Designing a nanobody against a Segatella buccae DUF3192 protein

The target is the DUF3192 domain-containing protein from Segatella buccae: MSRFAREPVKLGMTKSEVVAKMGTPFRTDTYMEGEKHIDVLYYKENLRVGVTPYDVTTTLLFEDGILKSIKQDDKLLQENSVKVDIDKK

The starting nanobody, numbered sequentially rather than by an antibody scheme: QVQLQESGGGLVQPGGSLRLSCAASGSVTNFLLMGWYRQVPGKERELVATIFFSGRKHFADSARGRFTISRGNAKNTVYLQMNNLKPEDTAVYYCWSLFLATLSDATWGQGTQVTVSS

Backbone model:
Amino acid sequence: MSRFAREPVKLGMTKSEVVAKMGTPFRTDTYMEGEKHIDVLYYKENLRVGVTPYDVTTTLLFEDGILKSIKQDDKLLQENSVKVDIDKK
Amino acid sequence: QVQLQESGGGLVQPGGSLRLSCAASGSVTNFLLMGWYRQVPGKERELVATIFFSGRKHFADSARGRFTISRGNAKNTVYLQMNNLKPEDTAVYYCWSLFLATLSDATWGQGTQVTVSS
Repeated sequence: MSRFAREPVKLGMTKSEVVAKMGTPFRTDTYMEGEKHIDVLYYKENLRVGVTPYDVTTTLLFEDGILKSIKQDDKLLQENSVKVDIDKK
Repeated sequence: QVQLQESGGGLVQPGGSLRLSCAASGSVTNFLLMGWYRQVPGKERELVATIFFSGRKHFADSARGRFTISRGNAKNTVYLQMNNLKPEDTAVYYCWSLFLATLSDATWGQGTQVTVSS
């Protein structure tokens, strides 16, 4: 029996649900903001688009255990960049 | 679950233009990237263009300079503007999206035919 594609992470999910889907984050920040319990979970992934590699960081912010914010940043890796020849520096 | 619907394909003469649209049934704020692949029968799908959540764009060499990609965030829509079309651009064009890099499957549309012929 094949499984359906996993549902995406959505605002309003609990921290437990998100960790079950995405696994262990590489970094977690936890602090209080007033009476609110804040968790920030960070995920780093490698992604290839065509032959071009990117690092992607996904930042998930939770208030009182509920996902309130998703941010994603991408960084082009140097695999396809042209380095200046050392002899020319 | 996200569903993608393409539109805008058709028959056009060489040198002409077409604008493809891809509408997602979900919020675009939850996708890592969206874009376009194309496929000529009997060949593998090839990348055409993508646009990241950040707004970064990536183009295959065959598309660079002739095609542009944009995102209508309020409309959950991605557009591919194709200019100066050539017979070699004839293919089925598939919209494609990825919500998270490694933890979601790519979602594909059903495709829209683009034919460039005299």

All structures and binding outcomes here are computed, and none is measured.

Round 1. Problem: The starting design is the first reference, and its CDR3 residue S104 only grazes target R6. What does S104N do? Solution: Predicted binding is about the same, so the reference stands. Asparagine also just brushes R6, apparently adding little.

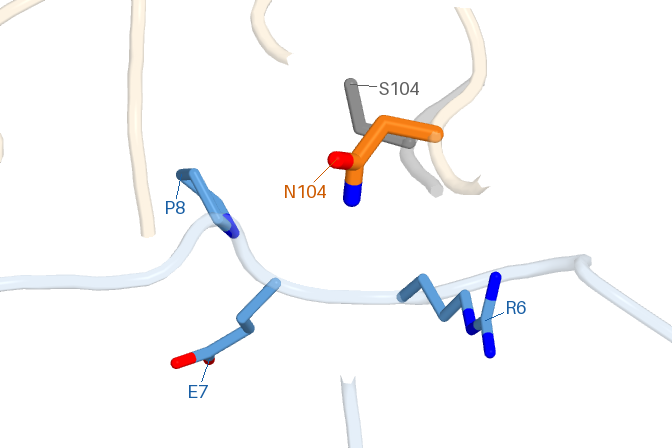
S104N is shown near target R6, E7 and P8, with the old side chain gray, the new one orange and the target blue. These views use one predicted model apiece and draw its polar contacts as dashes; some don't hold up in repeat predictions, and the text doesn't count them.

Round 2. Problem: Binder T50 in CDR2 rests against target V49, and A101 in CDR3 against target E45. How do T50Y and A101G fare? Solution: The pair outperforms in silico and becomes the reference. The pose shifts: Y50 keeps V49 and both touches and hydrogen-bonds to target Y54, while binder H58 loses its bond there. G101 skims target V9 and M22. The ring's reach may help, but neither mutation is isolated.

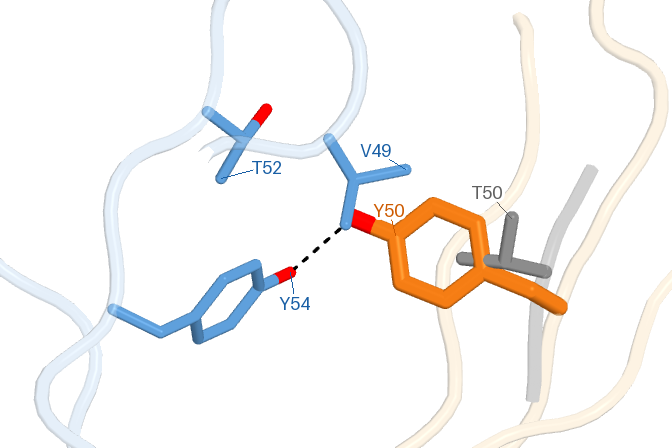
T50Y is shown with target V49, T52 and Y54.

Round 3. Problem: In CDR2, F52 contacts target L47, Y54 and D74, and R56 touches Y54 and salt-bridges to D74. In CDR3, L100 nestles among target V9, M22, T58 and I70, and D105 pairs with target R6. What follows from F52S, R56L, L100F and D105Y? Solution: The variant is predicted to bind far worse and is dropped. It cannot be placed reliably, plausibly because an aromatic contact and both salt bridges are removed together.

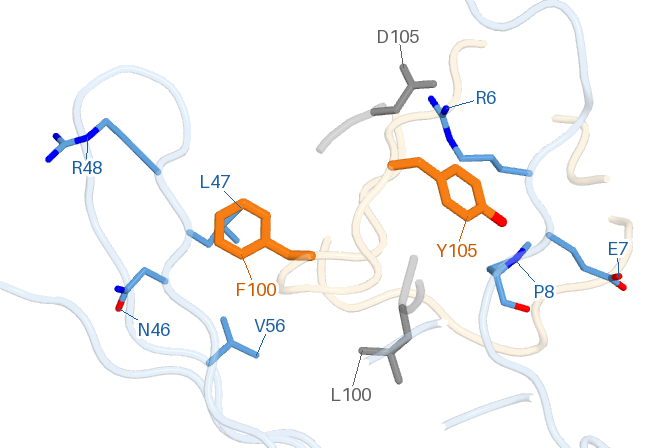
L100F and D105Y are laid onto the reference pose, near target R6, E7, P8, L47 and V56.

Round 4. Problem: Binder Y50 holds target V49 and Y54, and L100 sits by target V9 and M22. In CDR3, T102 touches target R6 and L103 target E45. What about Y50T, L100I, T102S and L103G? Solution: This set underperforms in silico and is discarded. Its pose is uncertain, though trimming three side chains may cost contact surface.

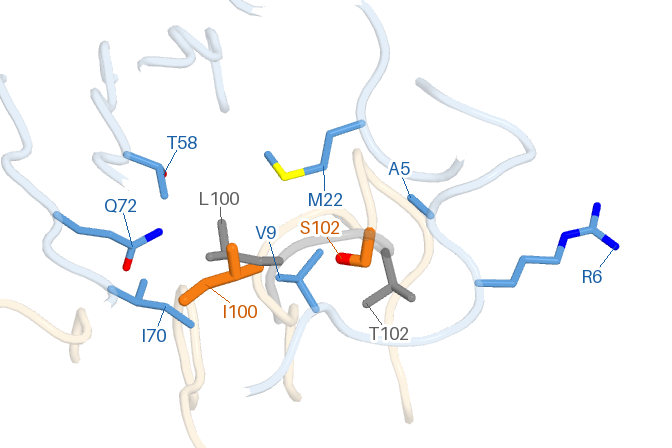
L100I and T102S are shown with target R6, V9, M22, T58 and I70.

Round 5. Problem: CDR1 residue L32 meets target V56. In CDR2, F53 grazes target Q72 and S54 hydrogen-bonds to target D74, while L100 lies against target V9 and M22. Do L32V, F53Y, S54I and L100I help? Solution: Predicted binding is worse, and the reference stays. V32 and I100 keep the old contacts, with I100 adding Q72, and Y53 finds no lasting partner. I54 touches D74 but cannot hydrogen-bond to it, a possible cost.

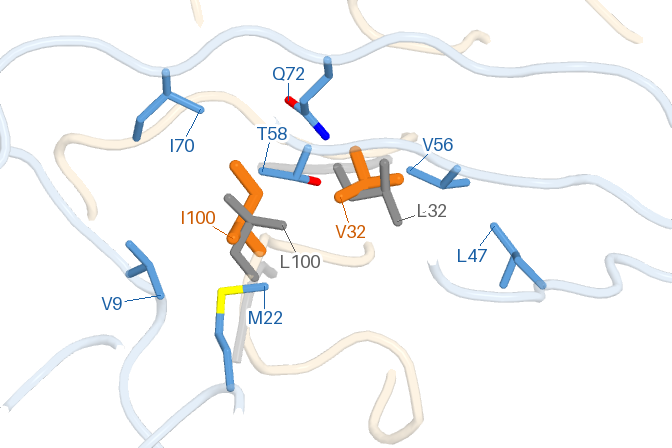
L100I and L32V are shown with target V9, M22, V56, T58, I70 and Q72.

Round 6. Problem: Binder T29 in CDR1 brushes target L11, and Y50 covers target V49 and Y54. In CDR3, L98 meets target L47 and L103 target E45. What comes of T29K, Y50K, L98F and L103E? Solution: The variant underperforms badly in silico and is set aside. No dependable pose emerges. Lysine beside nonpolar V49 and glutamate beside acidic E45 are both plausible culprits.

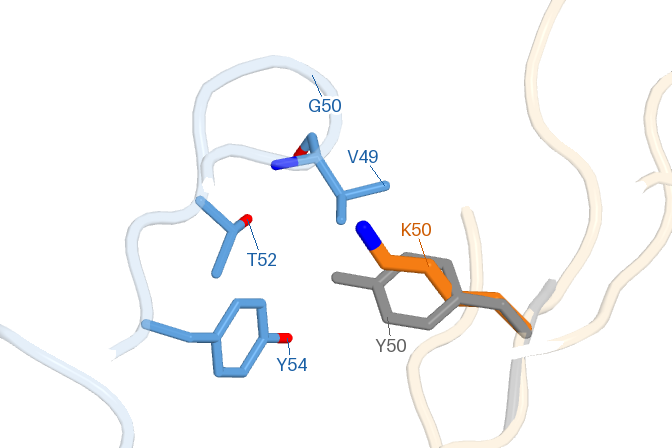
Y50K is laid onto the reference pose, near target V49, G50, T52 and Y54.

Round 7. Problem: Binder F53 makes only glancing contact with target Q72. Does F53N matter? Solution: It is predicted to bind better and becomes the reference. N53 has no consistent target contact, and binder N30 loses target I70, so the contacts do not explain the gain.

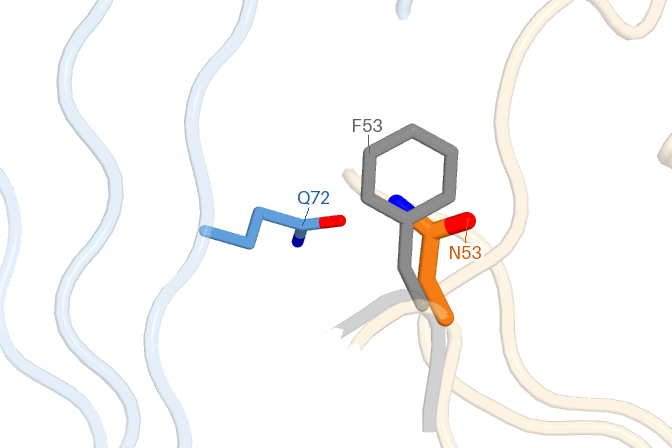
F53N is shown with target Q72.

Round 8. Problem: Binder R56 lies against target Y54 and engages target D74 through a salt bridge and a bond to its backbone. Binder G101 skims target V9, K21 and M22. How do R56Y and G101S compare? Solution: Predicted binding is far worse, so neither is kept. The pose is unresolved. Tyrosine cannot replace arginine's charge, although serine might also constrain CDR3.

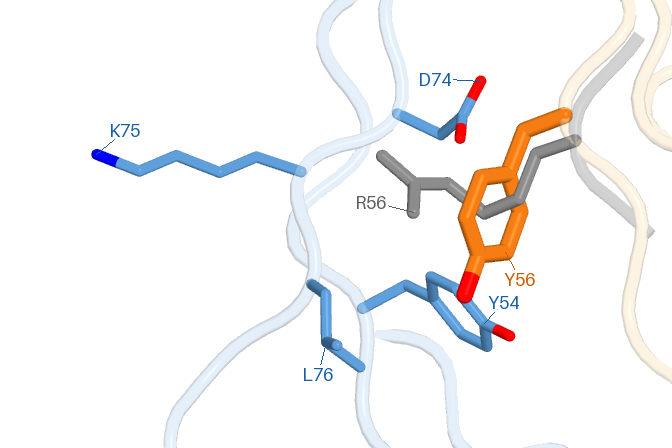
R56Y is shown with target Y54, D74, K75 and L76.

Round 9. Problem: Binder F52 sits among target L47, Y54 and D74, while S104 has no regular partner. What happens with F52W and S104N? Solution: The pair underperforms by a wide margin in silico and is dropped. W52 adds target V56, but binder R56 loses target Y54, and N104 stays unengaged. Since S104N was neutral on the starting design, crowding by the larger ring is the likelier cause.

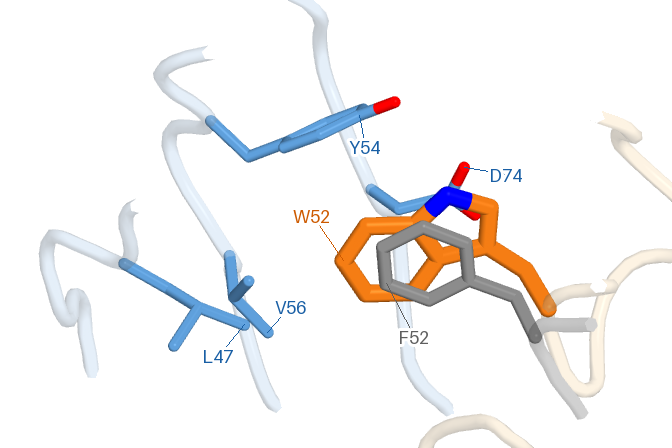
F52W is shown with target L47, Y54, V56 and D74.

Round 10. Problem: Binder T29 touches target K10 and bonds to the backbone of target L11. Y50 holds target V49 and Y54, S104 is free, and D105 grazes target R6. What do T29I, Y50T, S104G and D105E do? Solution: Predicted binding hardly moves, and the reference remains. T50 keeps only V49, and the other three lack stable contacts. Binder L32 and L33 gain target L47, perhaps compensating. Tyrosine at 50 thus seems dispensable in this setting.

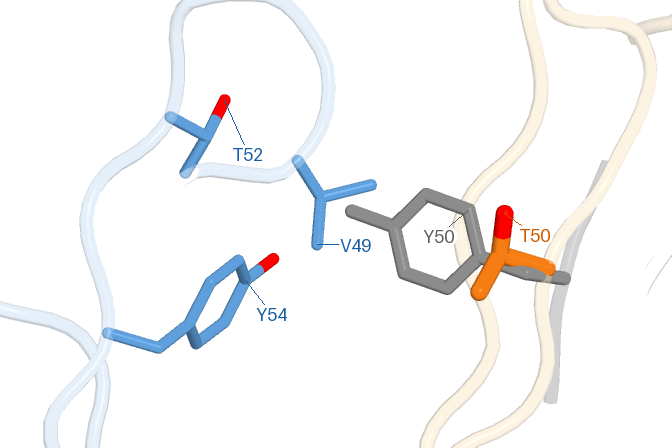
Y50T is shown with target V49, T52 and Y54.

Round 11. Problem: Binder S54 hydrogen-bonds to target D74, and L103 leans on target E45. How do S54N and L103V fare? Solution: They are predicted to bind much worse and are discarded. N54 keeps the D74 bond and adds one to the backbone of target Q72, while V103 keeps E45. Binder R56 again loses target Y54, which may matter, but the contacts hardly explain so large a drop.

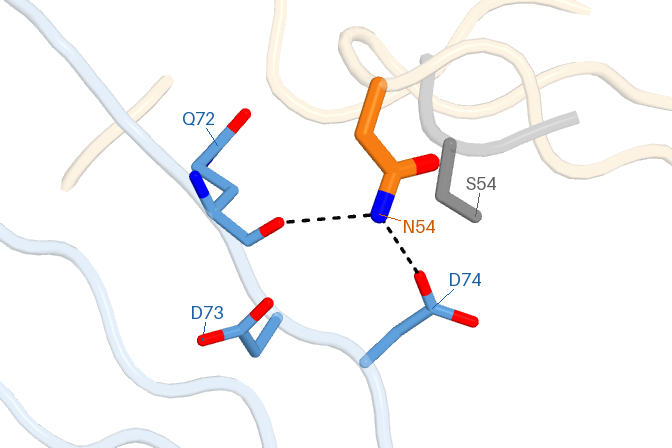
S54N is shown with target Q72, D73 and D74.

Round 12. Problem: Binder L32 meets target V56, S54 bonds to target D74, L98 touches target L47, and D105 grazes target R6. What results from L32I, S54R, L98R and D105E? Solution: The combination outperforms in silico and becomes the reference. I32 keeps V56. R54 lies along target Q72 and salt-bridges to target D73, R98 pairs with target E45, and E105 with R6. Matching charges probably help, though no single mutation earns the credit, and E105 made no such bridge in round 10.

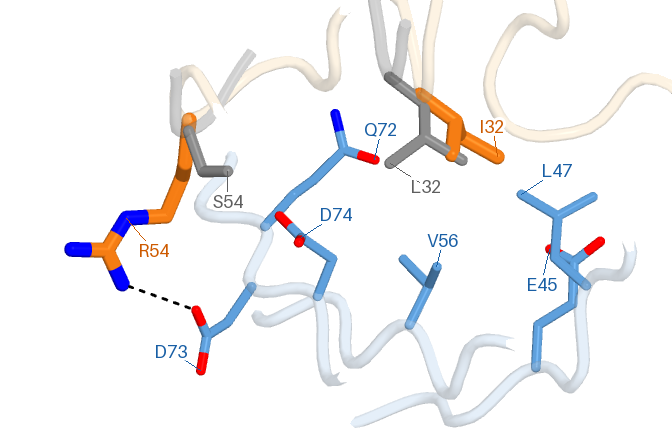
L32I and S54R are shown with target V56, Q72, D73 and D74.

Round 13. Problem: In CDR3, F99 rests on target P8. L100 contacts target V9, M22 and T58, with a backbone-to-backbone hydrogen bond to V9. What about F99L and L100I? Solution: The pair is predicted to bind worse, leaving the reference in place. L99 only skims target R6 and P8, and I100 gains target Q72 but loses V9, bond included. Both may loosen the loop's hold, although I100 kept that bond in round 5.

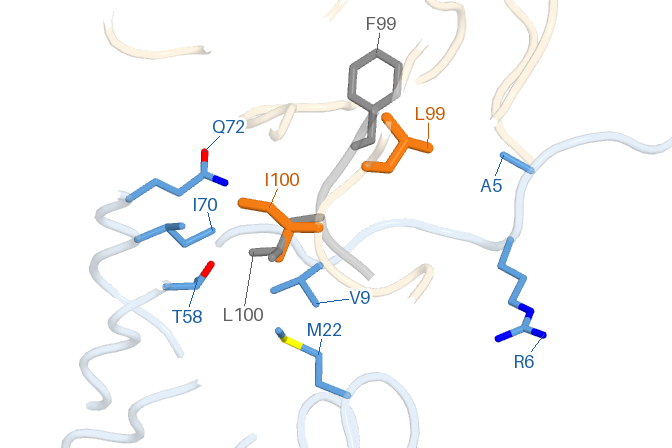
L100I and F99L are shown with target R6, V9, M22, T58 and Q72.

Round 14. Problem: Binder T29 now just brushes target L11. What does T29L change? Solution: It performs about equally in silico and is not adopted. L29 finds no lasting partner, suggesting a peripheral position.

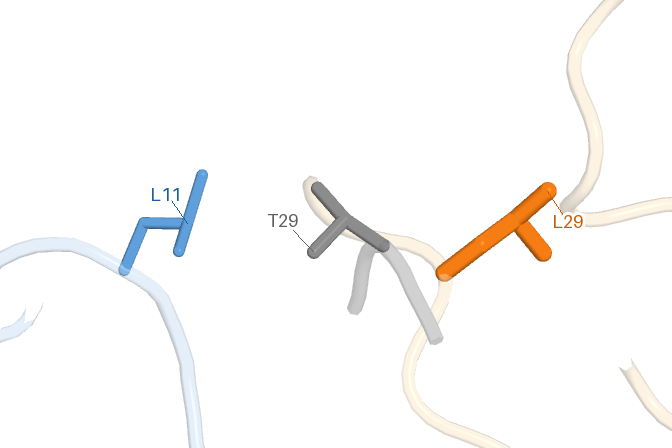
T29L is shown with target L11.

Round 15. Problem: In CDR1, S27 is unengaged and I32 meets target V56. Binder F52 contacts target L47, Y54 and D74, and T102 touches target P8. How do S27E, I32T, F52W and T102G compare? Solution: Predicted binding is far worse, and the set is dropped. E27 gains a salt bridge to target K10, T32 trades V56 for a hydrogen bond to target Q72, and G102 loses contact. W52 again adds V56, and its bulk is a suspect shared with round 9.

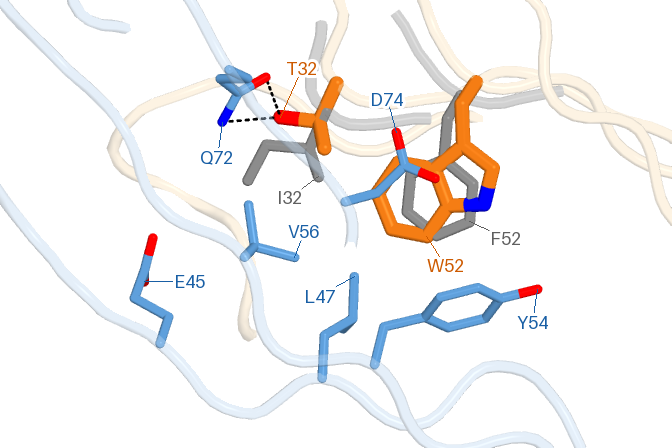
F52W and I32T are shown with target L47, Y54, V56, Q72 and D74.

Round 16. Problem: Binder K57 in CDR2 has no regular target contact. Does K57T make a difference? Solution: The variant is predicted to bind about as well, so the reference stands. T57 is equally unengaged, which probably explains the tolerance.

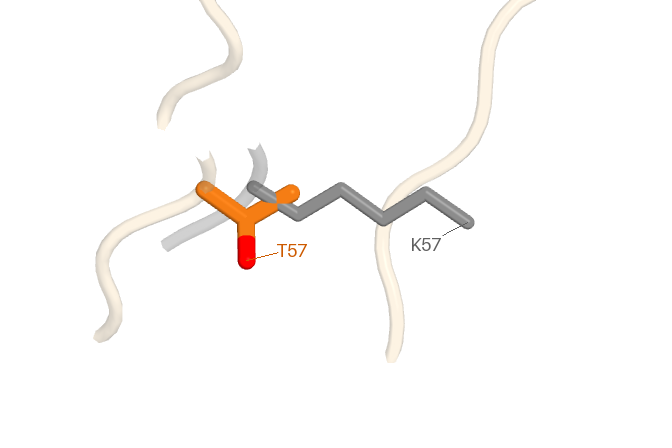
K57T is shown, with no target residue close enough to draw.

The best design comes from round 12 and carries L32I, T50Y, F53N, S54R, L98R, A101G and D105E. It is predicted to bind far better than the start, with moderate confidence in its interface.

Its sequence is: QVQLQESGGGLVQPGGSLRLSCAASGSVTNFILMGWYRQVPGKERELVAYIFNRGRKHFADSARGRFTISRGNAKNTVYLQMNNLKPEDTAVYYCWSRFLGTLSEATWGQGTQVTVSS

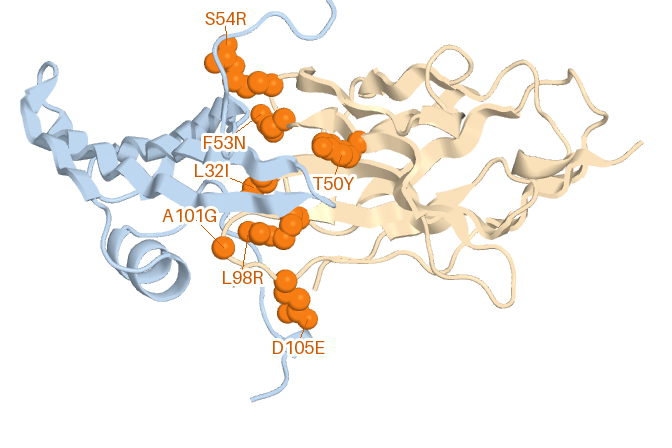
The final complex shows the target in pale blue and the binder in pale orange, with side chains changed from the start as orange spheres.

For this target, the predictions favor nonpolar contacts accompanied by matched charges. Binder I32 meets target V56, F52 meets target L47 and Y54, and Y50 covers target V49 and Y54, though threonine can serve at 50. In CDR3, F99 rests on target P8, while L100 fits against target V9, M22 and T58 and bonds to the V9 backbone. Arginines at binder 54, 56 and 98 face target D73, D74 and E45, respectively, and binder E105 faces target R6. Asparagine is preferred to phenylalanine at binder 53, while 29, 57 and 104 tolerate some change.

The predictions lean against tryptophan or serine at binder 52, uncharged replacements for R56, isoleucine at 100, and changes to T102 or L103, although all were tried only alongside other mutations. An extra hydrogen bond or salt bridge does not by itself guarantee better predicted binding.